Refining a nanobody against a SocA family protein

The starting design was a 123-residue nanobody (VHH) directed at a SocA family protein from Sulfobacillus harzensis. Every structure and outcome described here was computed, and none was measured.

Target: MEAIRVIDWRDVARYFIAVANATGDLMTNLRLQKLVYYAQAWHLALYDQPLMAGTFKAWVHGPVLPELYQQFKMYGSSPIREERYSDDWLTEFQESVHPDTIELLDDVAETYMGFTAFELERMTHREAPWLEAREGLSPDAHRPIREETMKTYYRQLLNDSHDTH

Starting nanobody: QVQLVESGGGLVQAGGSLRLSCAASESVFEKNSMGWFRQAPGPEREFVATIGRHGGLTYYRNSVKGRFTISRDNAKNTVYLQMNNMKPEDTAVYYCAALRPLSWIILGEVDYWGQGTQVTVSS

Folding the sequences together gives this model.
Amino acid sequence: MEAIRVIDWRDVARYFIAVANATGDLMTNLRLQKLVYYAQAWHLALYDQPLMAGTFKAWVHGPVLPELYQQFKMYGSSPIREERYSDDWLTEFQESVHPDTIELLDDVAETYMGFTAFELERMTHREAPWLEAREGLSPDAHRPIREETMKTYYRQLLNDSHDTH
Amino acid sequence: QVQLVESGGGLVQAGGSLRLSCAASESVFEKNSMGWFRQAPGPEREFVATIGRHGGLTYYRNSVKGRFTISRDNAKNTVYLQMNNMKPEDTAVYYCAALRPLSWIILGEVDYWGQGTQVTVSS
């Protein structure tokens, strides 16, 4: 089996934008931050390796990759309009990336893109990685979210019993 | 109609071994992670193990890690659960499932369930 390789955070973001464009969904910077965070977090939990290089920070509104935030901050709270990332781009991207990585991205998309940015923020606020990094911080400060905490927390969710509905 | 067909359940002595099999249609198998769940008396089915579409991504409930092994044979569209060193607490109905692991963990959603097969571990 081929080794899974770290991919560019720009391409992970483009993946989610392309899925949103393909389904007529609205993508905002805040929502994109959470989706990219969950892709990294679950990749760490399931593969014991990061998906992307970079450090997620615990901002007051949830985990953020600062470089990604800067890329799209011109949109403010408005939907990101990057129409070039479409079905065609998505097909090419899927052909260029390890199949296991695409499987994870598809699972993250199908699971998390049904939530609003506000719902995703609230979800991250209840989870240990963000809570640990925010302990004692003022609203304007941020601290790196530890990858070991992401790995451990999300891996533990697999071990909890769940209702079958 | 999609069907997952389990086999291999039965009675085993504590410390013994049992192998479960689950056959699925090619389309289901090709597009899904496969998993095993179990349900002892009570309302909850608990996760046991999953394996990704390409066989490289396996994950296990902590209580079975080291004793159970999930595998898949894509040529036969079959997923297996090898259960070794079985304990009375492993007694349950075991269900094969086709799923996306995160959808189950976060949303409680499984795409397809098998009918279940009883496994009983006697002391």

Residues are numbered sequentially along each chain, without an antibody numbering scheme, and belong to the binder unless marked as the target's.

The nanobody sat on a largely helical surface. In CDR3, L102, I105, I106 and L107 covered a hydrophobic patch that included target W42, V108, Y112, F115 and L157, while R100 formed a salt bridge with target E110. S33 in CDR1 and R53 in CDR2 engaged target E103, and framework residues lay along the target's C-terminal end. Each mutant was made from, and compared with, the best design so far, called the parent.

Mutant 1. W104F was examined, and predicted binding was greatly diminished. The CDR3 tryptophan had rested against target H162, whereas phenylalanine met target H165. The binder shifted, and S33 lost its hydrogen bond to target E103. The smaller, wholly nonpolar ring may have been unable to hold the original position.

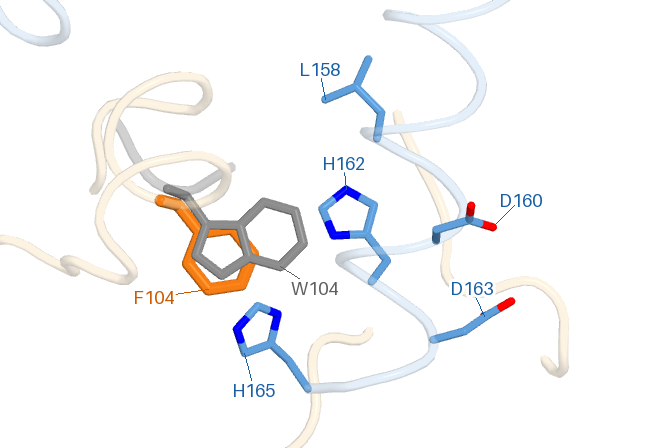
W104F near target H162 and H165, with the old side chain gray, the new one orange and target residues blue. The close-ups each come from a single predicted structure, whose polar contacts are dashed; some don't hold up in repeat predictions, and the text doesn't count them.

Mutant 2. I106W was expected to lower affinity sharply. The CDR3 isoleucine had fitted against target T111 and Y112, but with tryptophan no reliable binding arrangement emerged. The indole was probably too bulky for this part of the patch.

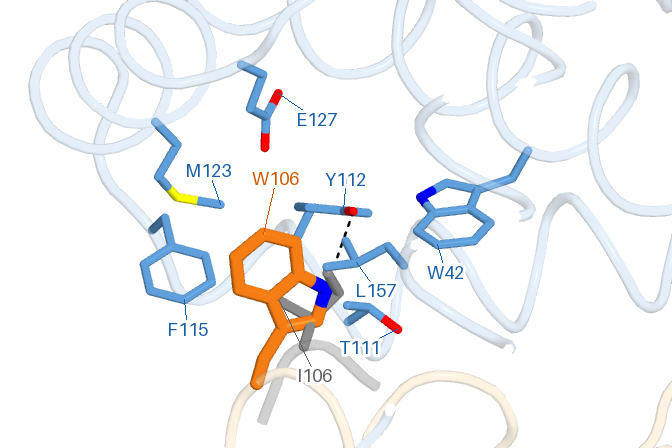
I106W among target W42, T111, Y112 and F115.

Mutant 3. After R53K/G108H, modelled binding moved neither up nor down. Lysine kept the backbone hydrogen bond and packing with target E103 but lost the salt bridge, and H108 in CDR3 only grazed target H162. The salt bridge seemed dispensable, although new framework contacts may have compensated. The parent was retained.

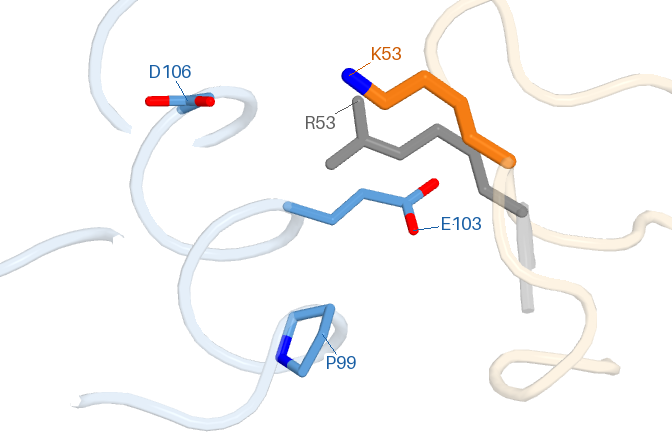
R53K beside target P99, E103 and D106.

Mutant 4. With S33N, predicted binding went down. Serine had hydrogen-bonded to target E103, while asparagine found no steady partner. The binder moved, and R53 lost its backbone hydrogen bond to the same glutamate, suggesting that the larger side chain fitted poorly.

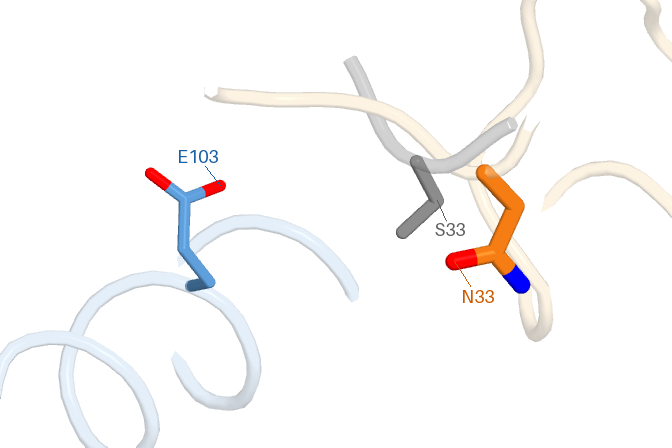
S33N and target E103.

Mutant 5. E30R/G56S left computed binding essentially unaffected and was not kept. Position 30 in CDR1 had no lasting contact with either charge. In CDR2, serine turned a marginal approach into packing on target M1 and a hydrogen bond to target D100. The loss of framework hydrogen bonds to target N159 may have offset this.

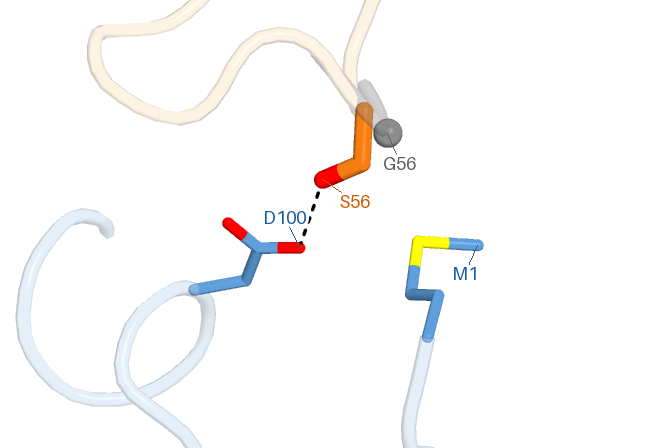
G56S with target M1 and D100.

Mutant 6. L57K/S103D was expected to lower affinity. In CDR2, lysine traded the leucine's packing on target Y47 for a hydrogen bond to the backbone of target L46. In CDR3, aspartate kept the serine's hydrogen bonds to target T111 but brought negative charge close to target E110. Lost packing or repulsion could each explain the result and the accompanying shift of the binder.

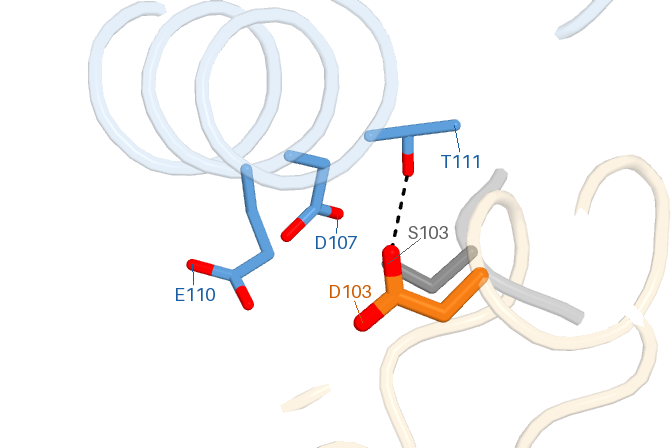
S103D near target D107, E110 and T111.

Mutant 7. After R100N/S103A, modelled binding moved upward, and this mutant became the parent. Asparagine gave up the salt bridge with target E110, but hydrogen-bonded to target E110, T111 and the backbone of target D107. Alanine kept only the backbone hydrogen bond to target T111. A short amide, able both to donate and to accept hydrogen bonds, plausibly suited this helix better than a long, flexible cation, though the two edits were not separated.

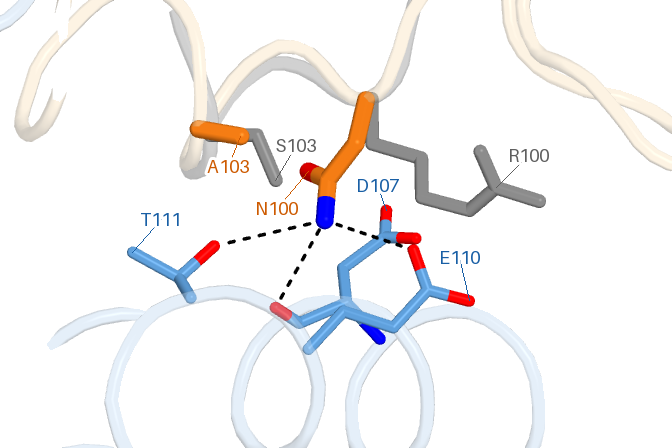
R100N/S103A against target D107, E110 and T111.

Mutant 8. With H54R/I105V, predicted binding stayed put, as did the parent. In CDR2, arginine still touched target P99, but exchanged packing on target E103 for a salt bridge with target D100. Valine reached target W42, L157 and L158 just as isoleucine had, so the patch appeared to tolerate one carbon fewer here.

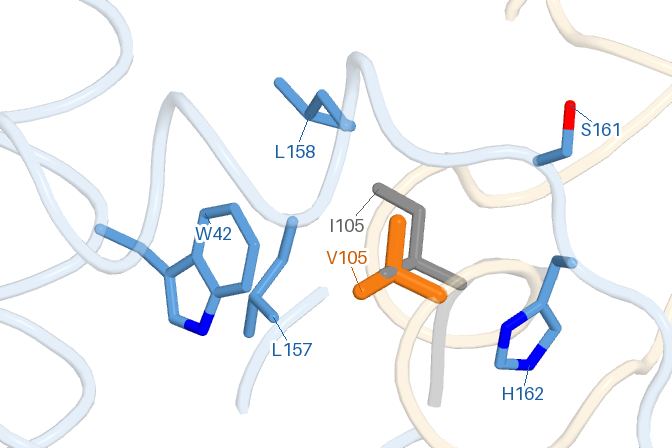
I105V among target W42, L157 and L158.

Mutant 9. S33V/N100L greatly diminished predicted binding. Valine lost the hydrogen bond to target E103, and leucine, in place of the well-connected asparagine, merely brushed target E110. The binder shifted and lost several CDR2 contacts. Both edits put hydrocarbon where polar groups had faced acidic residues, so either may have contributed.

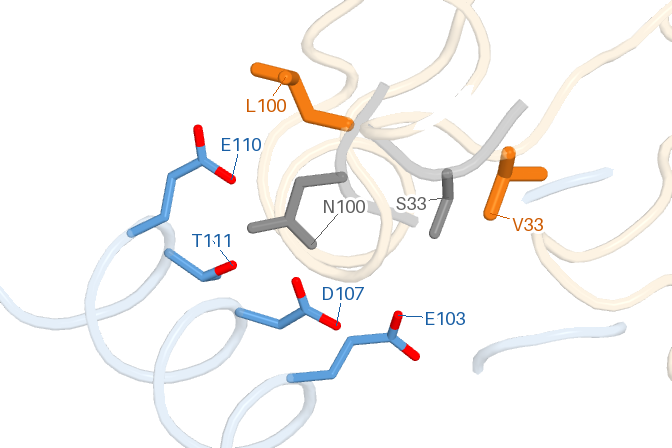
S33V/N100L with target E103, D107, E110 and T111.

Mutant 10. L57M/N100G/L107I was expected to lower affinity severely. L57 had lain against target L46 and Y47, L107 against target T111 and F115, and N100 had supplied a cluster of hydrogen bonds. The mutant had no dependable bound structure. Removing the amide and loosening CDR3 with glycine was a plausible cause, but the two leucine edits could not be excluded.

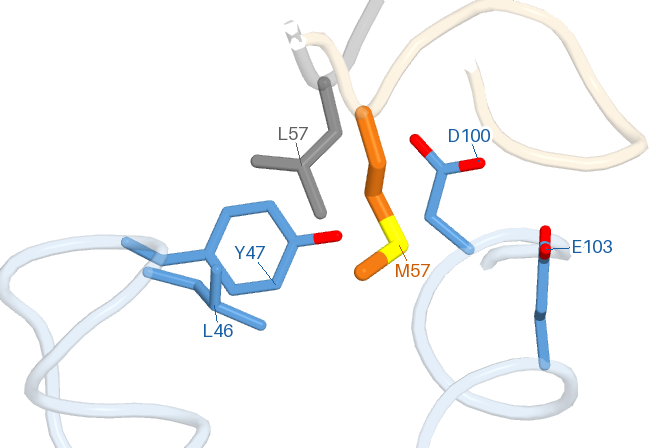
L57M near target L46 and Y47.

Mutant 11. After H54K/L102W, modelled binding moved downward. Lysine scarcely reached target P99 and E103, on which histidine had packed. Tryptophan kept the leucine's partners, target W42, D107, V108 and T111, and added target L46 and L104. However, L57 came away from target L46 and L107 from target T111, so the large ring may have crowded out its neighbors.

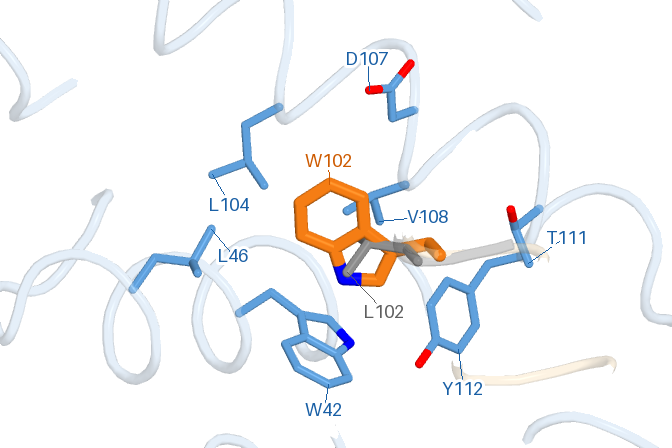
L102W among target W42, L46, L104, D107, V108 and T111.

Mutant 12. With R53N/N100D, predicted binding went far down. N53 kept the backbone hydrogen bond to target E103 but lost the packing. D100 in the binder still hydrogen-bonded to target T111, yet lacked the amide's other bonds and placed a negative charge beside target D107 and E110. Repulsion was a likely contributor.

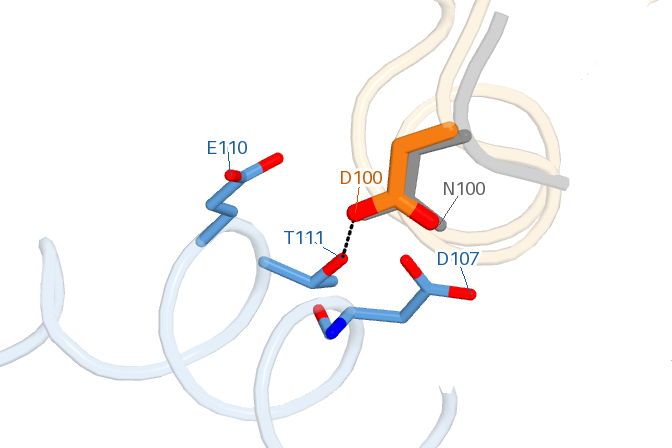
N100D beside target D107, E110 and T111.

Mutant 13. G52T enhanced predicted binding and was carried forward. Like glycine, the threonine made only glancing contact with target E103, so its own contacts did not explain the gain. Elsewhere, H54 gained a backbone hydrogen bond to that glutamate as S33 lost its own bond, and Y59 packed on target H162. The branched residue may have steadied CDR2.

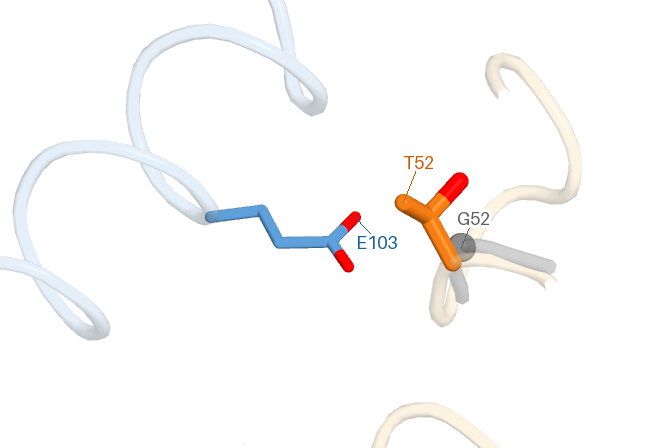
G52T and target E103.

Mutant 14. L99Y was expected to leave affinity intact and was not adopted. Neither side chain at this CDR3 position touched the target consistently. S33 regained its bond to target E103, while F47 and Y59 lost contact with target H162, with no evident net effect.

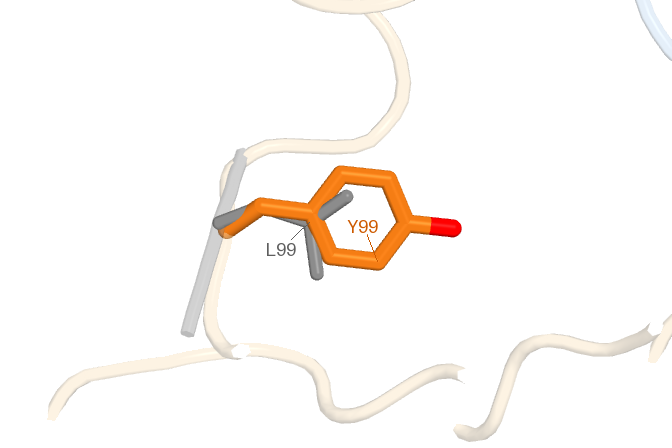
L99Y, with no target residue close enough to be drawn.

Mutant 15. After Y59F/N100R/P101R, modelled binding moved steeply downward. Phenylalanine preserved the tyrosine's packing on target L46, L158 and H162. R100 merely leaned on target E110, without the asparagine's hydrogen bonds, and R101, like the proline, hardly reached the target. Losing those bonds, the proline's rigidity, or both probably mattered most.

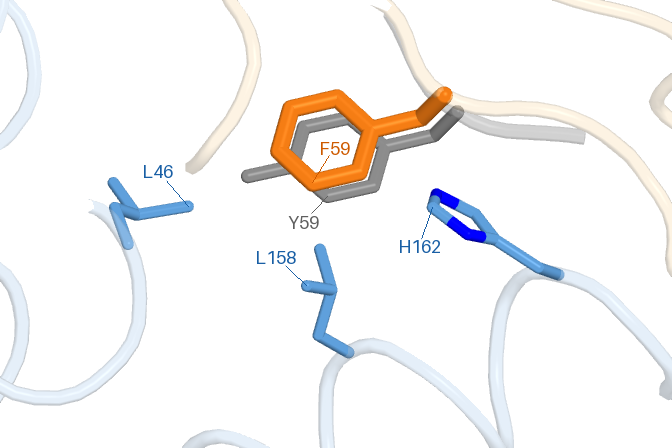
Y59F against target L46, L158 and H162.

Mutant 16. With G56S/W104Y/E109I, predicted binding went up, making this the new parent. Serine again hydrogen-bonded to target D100. W104 had by now only skimmed target S161 and H162, whereas tyrosine packed on both and hydrogen-bonded to the backbone of target S161, plausibly through the hydroxyl that phenylalanine lacked. Position 109 in CDR3 remained without steady contact, although the edit removed a negative charge from a binder facing an acidic target. No edit could be credited alone.

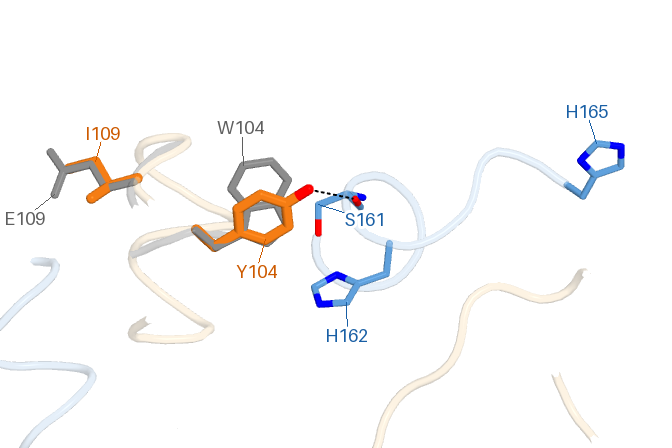
W104Y/E109I with target S161, H162 and H165.

The best design overall was mutant 16, which carried G52T/G56S/R100N/S103A/W104Y/E109I. It was predicted to bind far better than the start, with a confidently modelled interface.

Final nanobody: QVQLVESGGGLVQAGGSLRLSCAASESVFEKNSMGWFRQAPGPEREFVATITRHGSLTYYRNSVKGRFTISRDNAKNTVYLQMNNMKPEDTAVYYCAALNPLAYIILGIVDYWGQGTQVTVSS

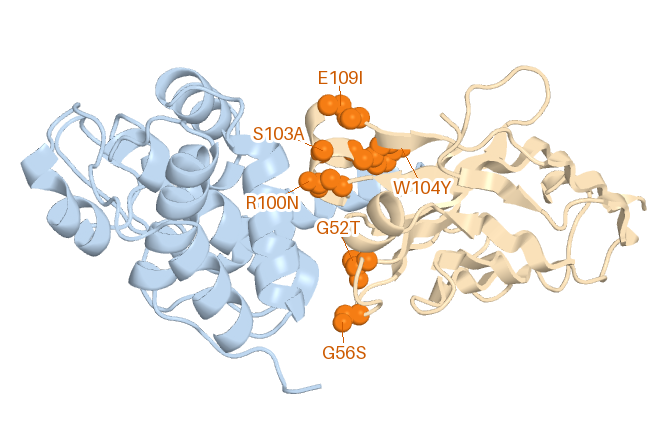
The final complex, with the target pale blue, the binder pale orange and side chains that differ from the start as orange spheres.

For this target, the predictions favored medium-sized aliphatic side chains at binder positions 102, 105, 106 and 107, covering the patch around target W42, V108, F115 and L157. Leucine at 57 lay against target L46 and Y47, and aromatic residues at 47, 59 and 104 gathered around target H162, with tyrosine at 104 also supplying a hydrogen bond.

Along the acidic helix, the predictions favored hydrogen bonding over added salt bridges: asparagine at 100, serine at 56, and the backbones of 53, 54 and 103, with threonine at 52 alongside. They argued against tryptophan at 106, phenylalanine at 104 and a larger residue at 33. On the less certain evidence of combined edits, they also disfavored tryptophan at 102, replacing N100, and placing negative charge near target D107 and E110.